The target is an HTH hxlR-type domain-containing protein, a member of the helix-turn-helix family. Its binding site spans helices rich in charged residues, a pair of strands and a largely nonpolar loop.

Target sequence: MKKTKLSSTNQVNKTYLEDVCMGAYALGIIGSRWKFSIFFYLKDRPMRFSELKQSVQGITERMLALNLTEMERDKLLTRTVFAEVPVRVVYELTPIGMALTPVWDQLGNWGMQHKDIVSEDESKSM

Starting binder, a helical minibinder of 81 residues: ESAMERFAREALADYPEVLEEFLDYYRGMESGEFGLDLDDDQLEIDALPLLTIMVAEAAEKGEMSAEDAAEIVRRIQARAQ

Structure prediction before any mutation:
Amino acid sequence: MKKTKLSSTNQVNKTYLEDVCMGAYALGIIGSRWKFSIFFYLKDRPMRFSELKQSVQGITERMLALNLTEMERDKLLTRTVFAEVPVRVVYELTPIGMALTPVWDQLGNWGMQHKDIVSEDESKSM
Amino acid sequence: ESAMERFAREALADYPEVLEEFLDYYRGMESGEFGLDLDDDQLEIDALPLLTIMVAEAAEKGEMSAEDAAEIVRRIQARAQ
């Protein structure tokens, strides 16, 4: 049981606002469809840059590099560089990056439900 | 010309097409074209991974020898420390 001073309305309001701010914070970290696609492949194994480029449909080298740099900055993945012959650059999800799995799953579930509603409305209006 | 641009010119002196591709991207980052407002330290932190990727991909495409790519990447790693 929590032994905190929970009596004031100001403390309850602060906690609520922090929860809303943390949702916005999280959306700022993960709010790119490219990051979901990159996550989708990296959740199964570490991958080289060239493998990710071939796997993520429609991404350019520039966009992939930008998104990977952002994800590394936000500590969602690590980059390992093997400066050997040949050079290999390998990306792997961190534990906090892997912890996004249930978040992405629920977002996907919501997206499917929304798509079903939109498709139903379209069929009805025809 | 920034210190990052001088480093890239020295490292890629023998590979002008790779250099120009990097400089085009780096100048976009520096100018805020991609919606980023980066100081000089953050620009280098973001640019070095990009340079590493470009060198590795150039070698994979046959545009740079595998040996030269490895040496350039080692120089990038030393700078990042």

The target's helices present Phe49, Ser50, Glu61, Arg62, Glu72 and Arg73, its strands include Arg79 and Val81, and the loop carries Ala83, Glu84, Val85 and Val87. Each candidate is made from the best design so far, the incumbent, and compared with it. All structures and changes in binding come from computation, not measurement.

## Candidate 1: A69V

With A69V, in helix 4, the binder is predicted to bind far more weakly. Ala69 only grazes target Val87, and the valine version cannot be placed reliably on the target. There may be too little room for a branched side chain.

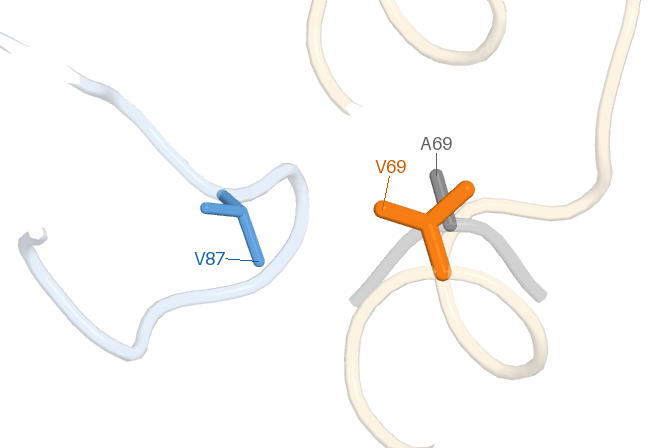
A69V beside target Val87, with the old side chain in gray, the new in orange and the target in blue. These views use one predicted model apiece and draw its polar contacts as dashes; a bond that most other predictions lack is treated as absent in the text.

## Candidate 2: K61Y

The helix 3 replacement K61Y comes out behind in the prediction. Binder Lys61 forms a salt bridge with target Glu61, whereas tyrosine hydrogen-bonds to target Lys53. A neutral hydrogen bond appears to be a poor trade for this charge pair.

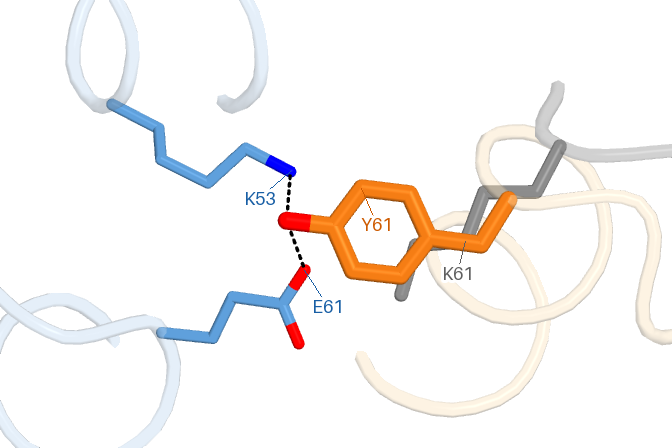
K61Y with target Lys53 and Glu61.

## Candidate 3: Q77H

Q77H, in helix 4, is expected to give a much weaker binder. Gln77 lightly brushes target Val81 and Ala83, and histidine leaves no dependable model of the complex. Such faint contacts do not explain so large a loss.

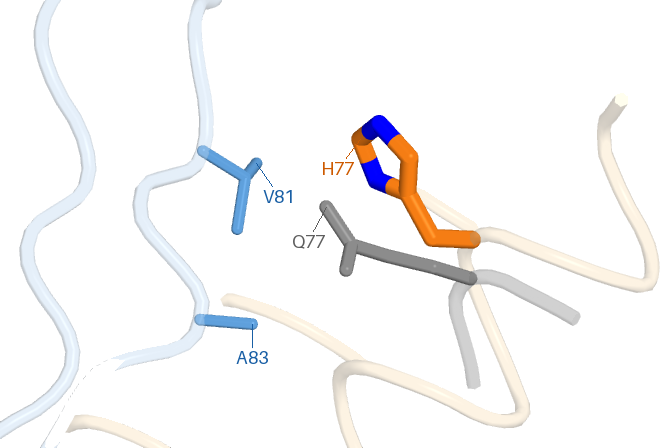
Q77H with target Val81 and Ala83.

## Candidate 4: P49K

P49K, in helix 3, is predicted to improve binding, and this candidate becomes the incumbent. Pro49 rests against target Arg79. Lysine keeps that contact, adds a backbone hydrogen bond to Arg79 and forms a salt bridge with target Glu72. Its long, positive side chain can reach an acidic partner that proline cannot, and the new polar bonds plausibly explain the gain. Elsewhere, binder Glu57 gains packing against target Glu61, while binder Asp46 leaves target Thr69.

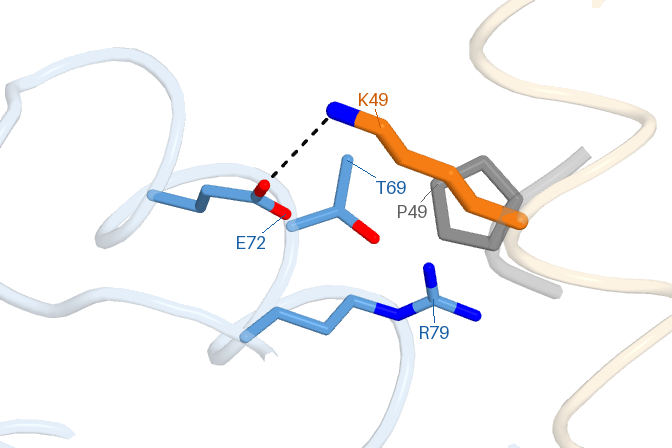
P49K with target Thr69, Glu72 and Arg79.

## Candidate 5: Y25E, E57M, V73Q

Together, Y25E, E57M and V73Q come out far behind in the prediction. In the incumbent, Tyr25 of helix 2 lies against target Arg62, and Val73 of helix 4 against target Ala83 and Val87. Glu57 of helix 3 touches target Phe49, Ser50 and Glu61 and pairs with target Lys53. The candidate has no trustworthy bound arrangement, and no single replacement can be blamed.

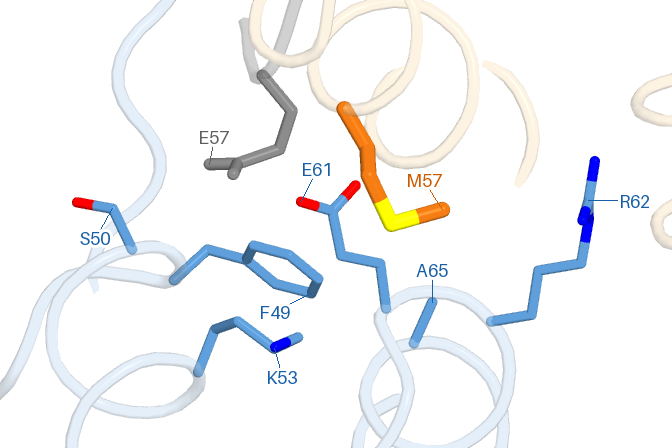
E57M with target residues including Phe49, Ser50, Lys53 and Glu61.

## Candidate 6: M54D, E57M, A70V

The candidate carrying M54D, E57M and A70V is predicted to bind more tightly, so all three join Lys49 in the incumbent. In helix 3, Met57 keeps the packing against target Phe49, Ser50 and Glu61. It gives up the salt bridge to target Lys53 but removes a negative charge beside Glu61. In helix 4, Val70 settles against target Ala83, Glu84, Val85 and Val87, which alanine scarcely reaches.

Binder Met54, in helix 3, has no lasting target contact, and aspartate there brings a like charge near target Glu61, while binder Glu21 ceases to be close to it. Better nonpolar packing may drive the gain, but the replacements are not tested separately. E57M also appears in candidate 5, so it is evidently tolerable with different partners.

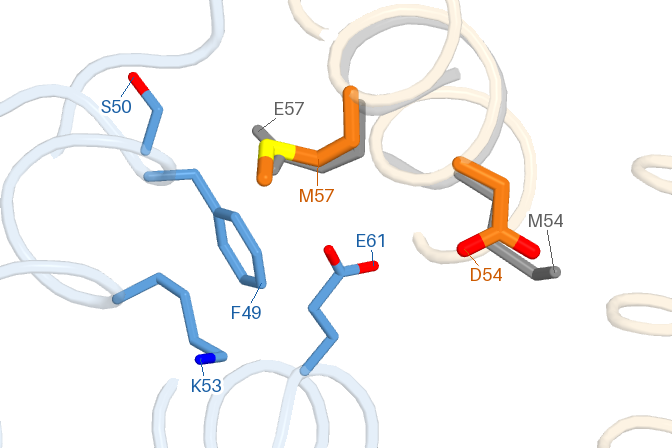
E57M and M54D with target Phe49, Ser50, Lys53 and Glu61.

## Candidate 7: D46Y, M57Y, A66L

Combining D46Y, M57Y and A66L is predicted to impair binding severely. In helix 3, tyrosines replace both Asp46, which pairs with target Arg73, and the packed Met57. In helix 4, leucine replaces Ala66, which just reaches target Val85. No reliable complex emerges, so lost charge and added bulk are only possible causes.

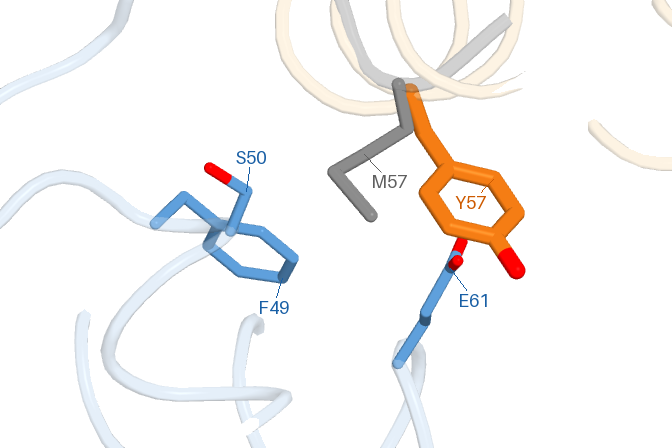
M57Y laid onto the earlier design's pose, with target Phe49, Ser50 and Glu61.

## Candidate 8: Y25E, K49E, E60R

A much weaker binder is expected from Y25E, K49E and E60R. Binder Glu49 still lies against target Arg79 but loses the backbone hydrogen bond, and it faces target Glu72 with a like charge instead of a salt bridge. In helix 3, Arg60 merely touches target Ser50, to which Glu60 hydrogen-bonds. Binder Glu25 retains contact with target Arg62, which gains a salt bridge from binder Asp24. The charge reversal at position 49 is a likely contributor, though it is not isolated.

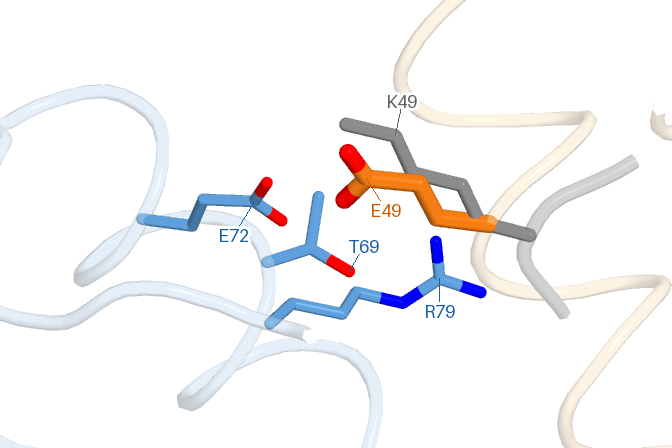
K49E with target Thr69, Glu72 and Arg79.

## Candidate 9: K61R

K61R leaves predicted binding about the same, and the incumbent keeps lysine. Both side chains form the salt bridge with target Glu61. Taken with K61Y, this suggests that positive charge matters more here than exact shape.

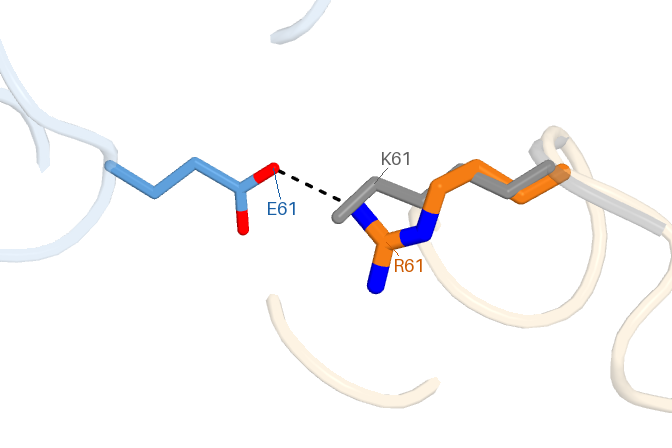
K61R with target Glu61.

## Candidate 10: K49A

With K49A, the design is predicted to bind more weakly. Alanine loses the salt bridge to target Glu72 and the backbone hydrogen bond to target Arg79, which it hardly contacts. Binder Asp46 regains target Thr69 without making up the difference. The benefit of P49K therefore seems to need the lysine side chain, beyond the removal of proline.

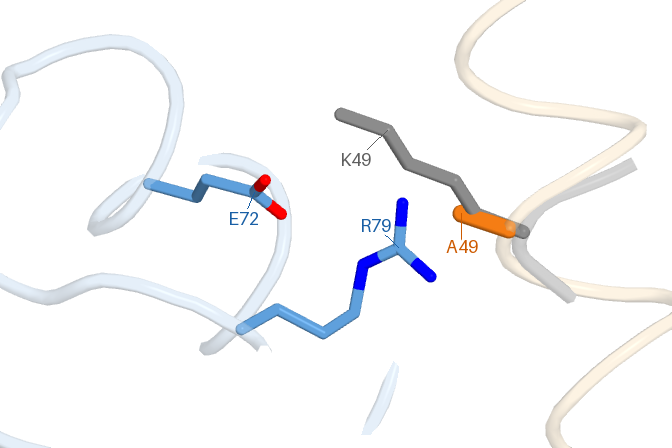
K49A with target Glu72 and Arg79.

## Candidate 11: F34S

F34S, in a binder loop, comes out about level in the prediction and is not carried forward. Neither the incumbent's Phe34 nor the serine holds a steady contact with the target, which fits the indifference. Binder Val73 loses its contact with target Ala83 at no evident cost.

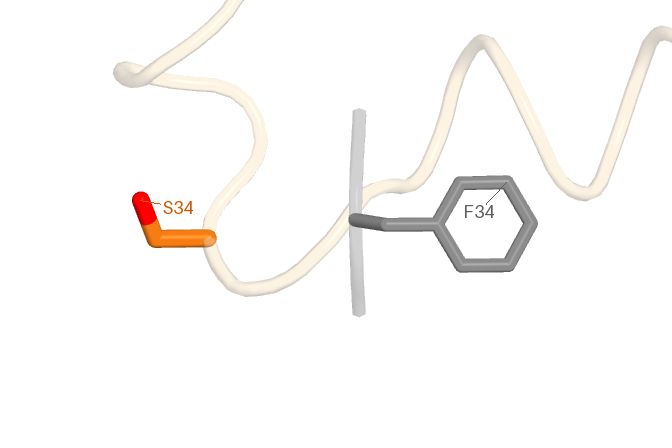
F34S, with the old binder laid onto the new pose and no target residue near enough to draw.

## Candidate 12: D46E, A56V, M57H

The helix 3 replacements D46E, A56V and M57H fall far behind in the prediction. Glu46 hydrogen-bonds to target Thr69 instead of pairing with target Arg73, so keeping a charge need not keep its partner. Val56 adds target Arg88 to alanine's contact with target Val87, while His57 retains target Glu61 but loses Phe49 and Ser50. Binder Lys61 also loses its salt bridge, and helix 4 contacts shift along the target loop. Several of these changes may share the blame.

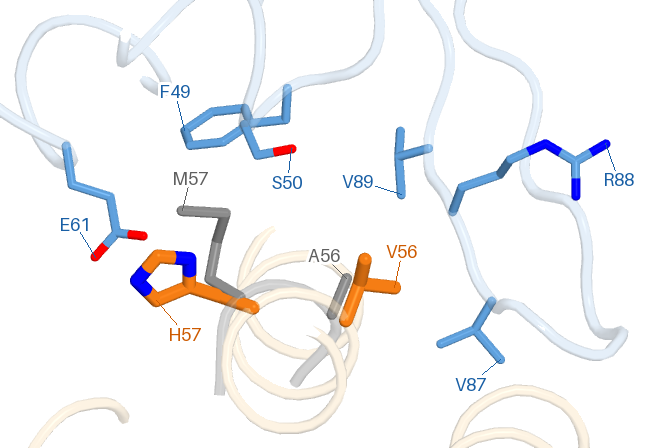
M57H and A56V with target Phe49, Ser50, Glu61, Val87, Arg88 and Val89.

## Candidate 13: Y25L, I53Y, A56K

Y25L, I53Y and A56K together are predicted to impair binding greatly. In the incumbent, Tyr25 meets target Arg62, while Ile53 and Ala56 of helix 3 meet target Phe49 and Val87, respectively. Larger, more polar side chains may fit that nonpolar pair poorly, but the candidate's placement is too uncertain to tell.

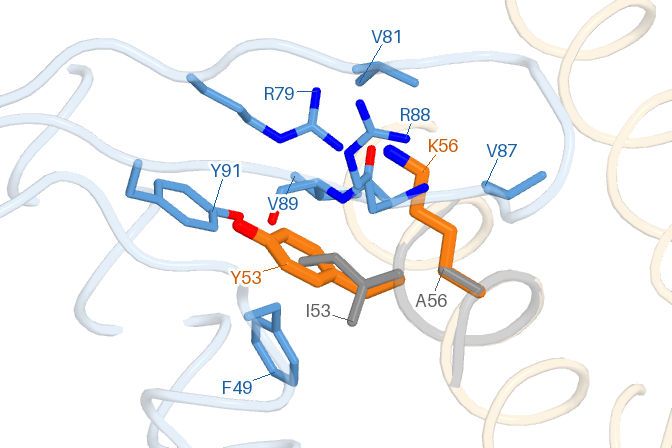
I53Y and A56K laid onto the earlier design's pose, with target residues including Phe49, Val81 and Val87.

## Candidate 14: M57F

M57F alone is expected to make a far weaker binder. Phenylalanine touches target Phe49, Ser50 and Glu61, just as methionine does. Binder Glu21 again approaches the like charge of target Glu61, and binder Val73 leaves target Ala83. These contacts hardly explain the size of the loss; perhaps a rigid ring adapts less well than a flexible chain.

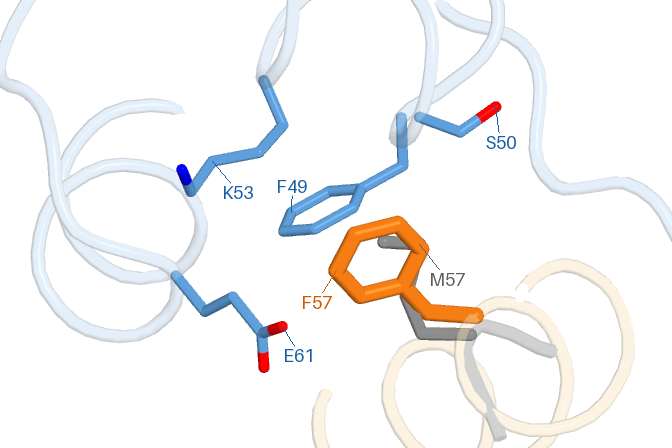
M57F with target Phe49, Ser50, Lys53 and Glu61.

## Candidate 15: Y25W, I53F, M57N

The prediction puts the combination of Y25W, I53F and M57N far behind. It enlarges the binder side chains facing target Arg62 and Phe49 at positions 25 and 53, and swaps Met57 for a short, polar amide. Disturbed packing is plausible, but there is no credible bound model in which to check it.

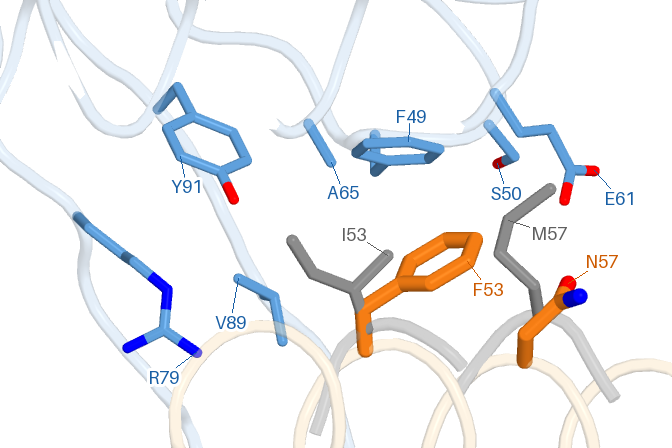
I53F and M57N with target residues including Phe49, Ser50 and Glu61.

## Candidate 16: E60I

With E60I, the binder is predicted to bind much more weakly. Glu60 hydrogen-bonds to target Ser50, whereas the isoleucine side chain cannot and only skims it. Binder Ile53 gains contact with target Val89, but this apparently cannot offset losing the polar partner for Ser50.

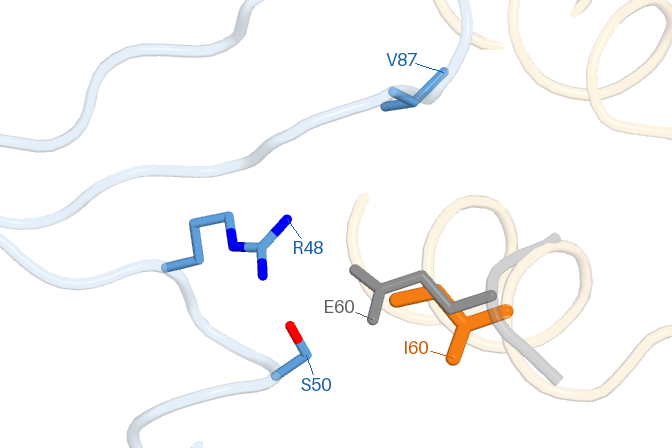
E60I with target Arg48, Ser50 and Val87.

## What the target asks of a binder

The best design overall is candidate 6, which carries P49K, M54D, E57M and A70V. It comes out far ahead of the starting design in the prediction, with a confidently modelled interface.

Final sequence: ESAMERFAREALADYPEVLEEFLDYYRGMESGEFGLDLDDDQLEIDALKLLTIDVAMAAEKGEMSAEDAVEIVRRIQARAQ

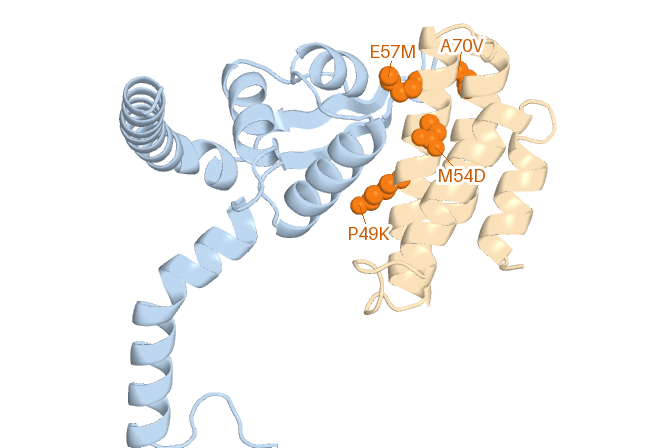
The final complex, with the target in pale blue, the binder in pale orange and side chains that differ from the start as orange spheres.

The predictions favor an interface carried by binder helices 3 and 4. Single replacements give the clearest guidance: lysine at 49 for target Glu72 and Arg79, glutamate at 60 for target Ser50, and lysine or arginine at 61 for target Glu61. At binder position 57, flexible methionine is strongly preferred to phenylalanine.

Other features of the favored model are not tested individually. Binder Thr52, Ile53, Ala56, Val70 and Val73 supply compact side chains against target Phe49, Val81 and the loop from Ala83 to Val87. Binder Asp46 pairs with target Arg73, binder Tyr25 rests on target Arg62, and binder Arg74 hydrogen-bonds to the backbone of target Ala83.

The predictions argue against removing the binder's positive charge at 49 or 61, or placing isoleucine at 60, valine at 69 or histidine at 77. Combinations that add bulk at 53 or 56 also fare poorly. Overall, they favor matched polar partners around a nonpolar patch packed with modestly sized side chains.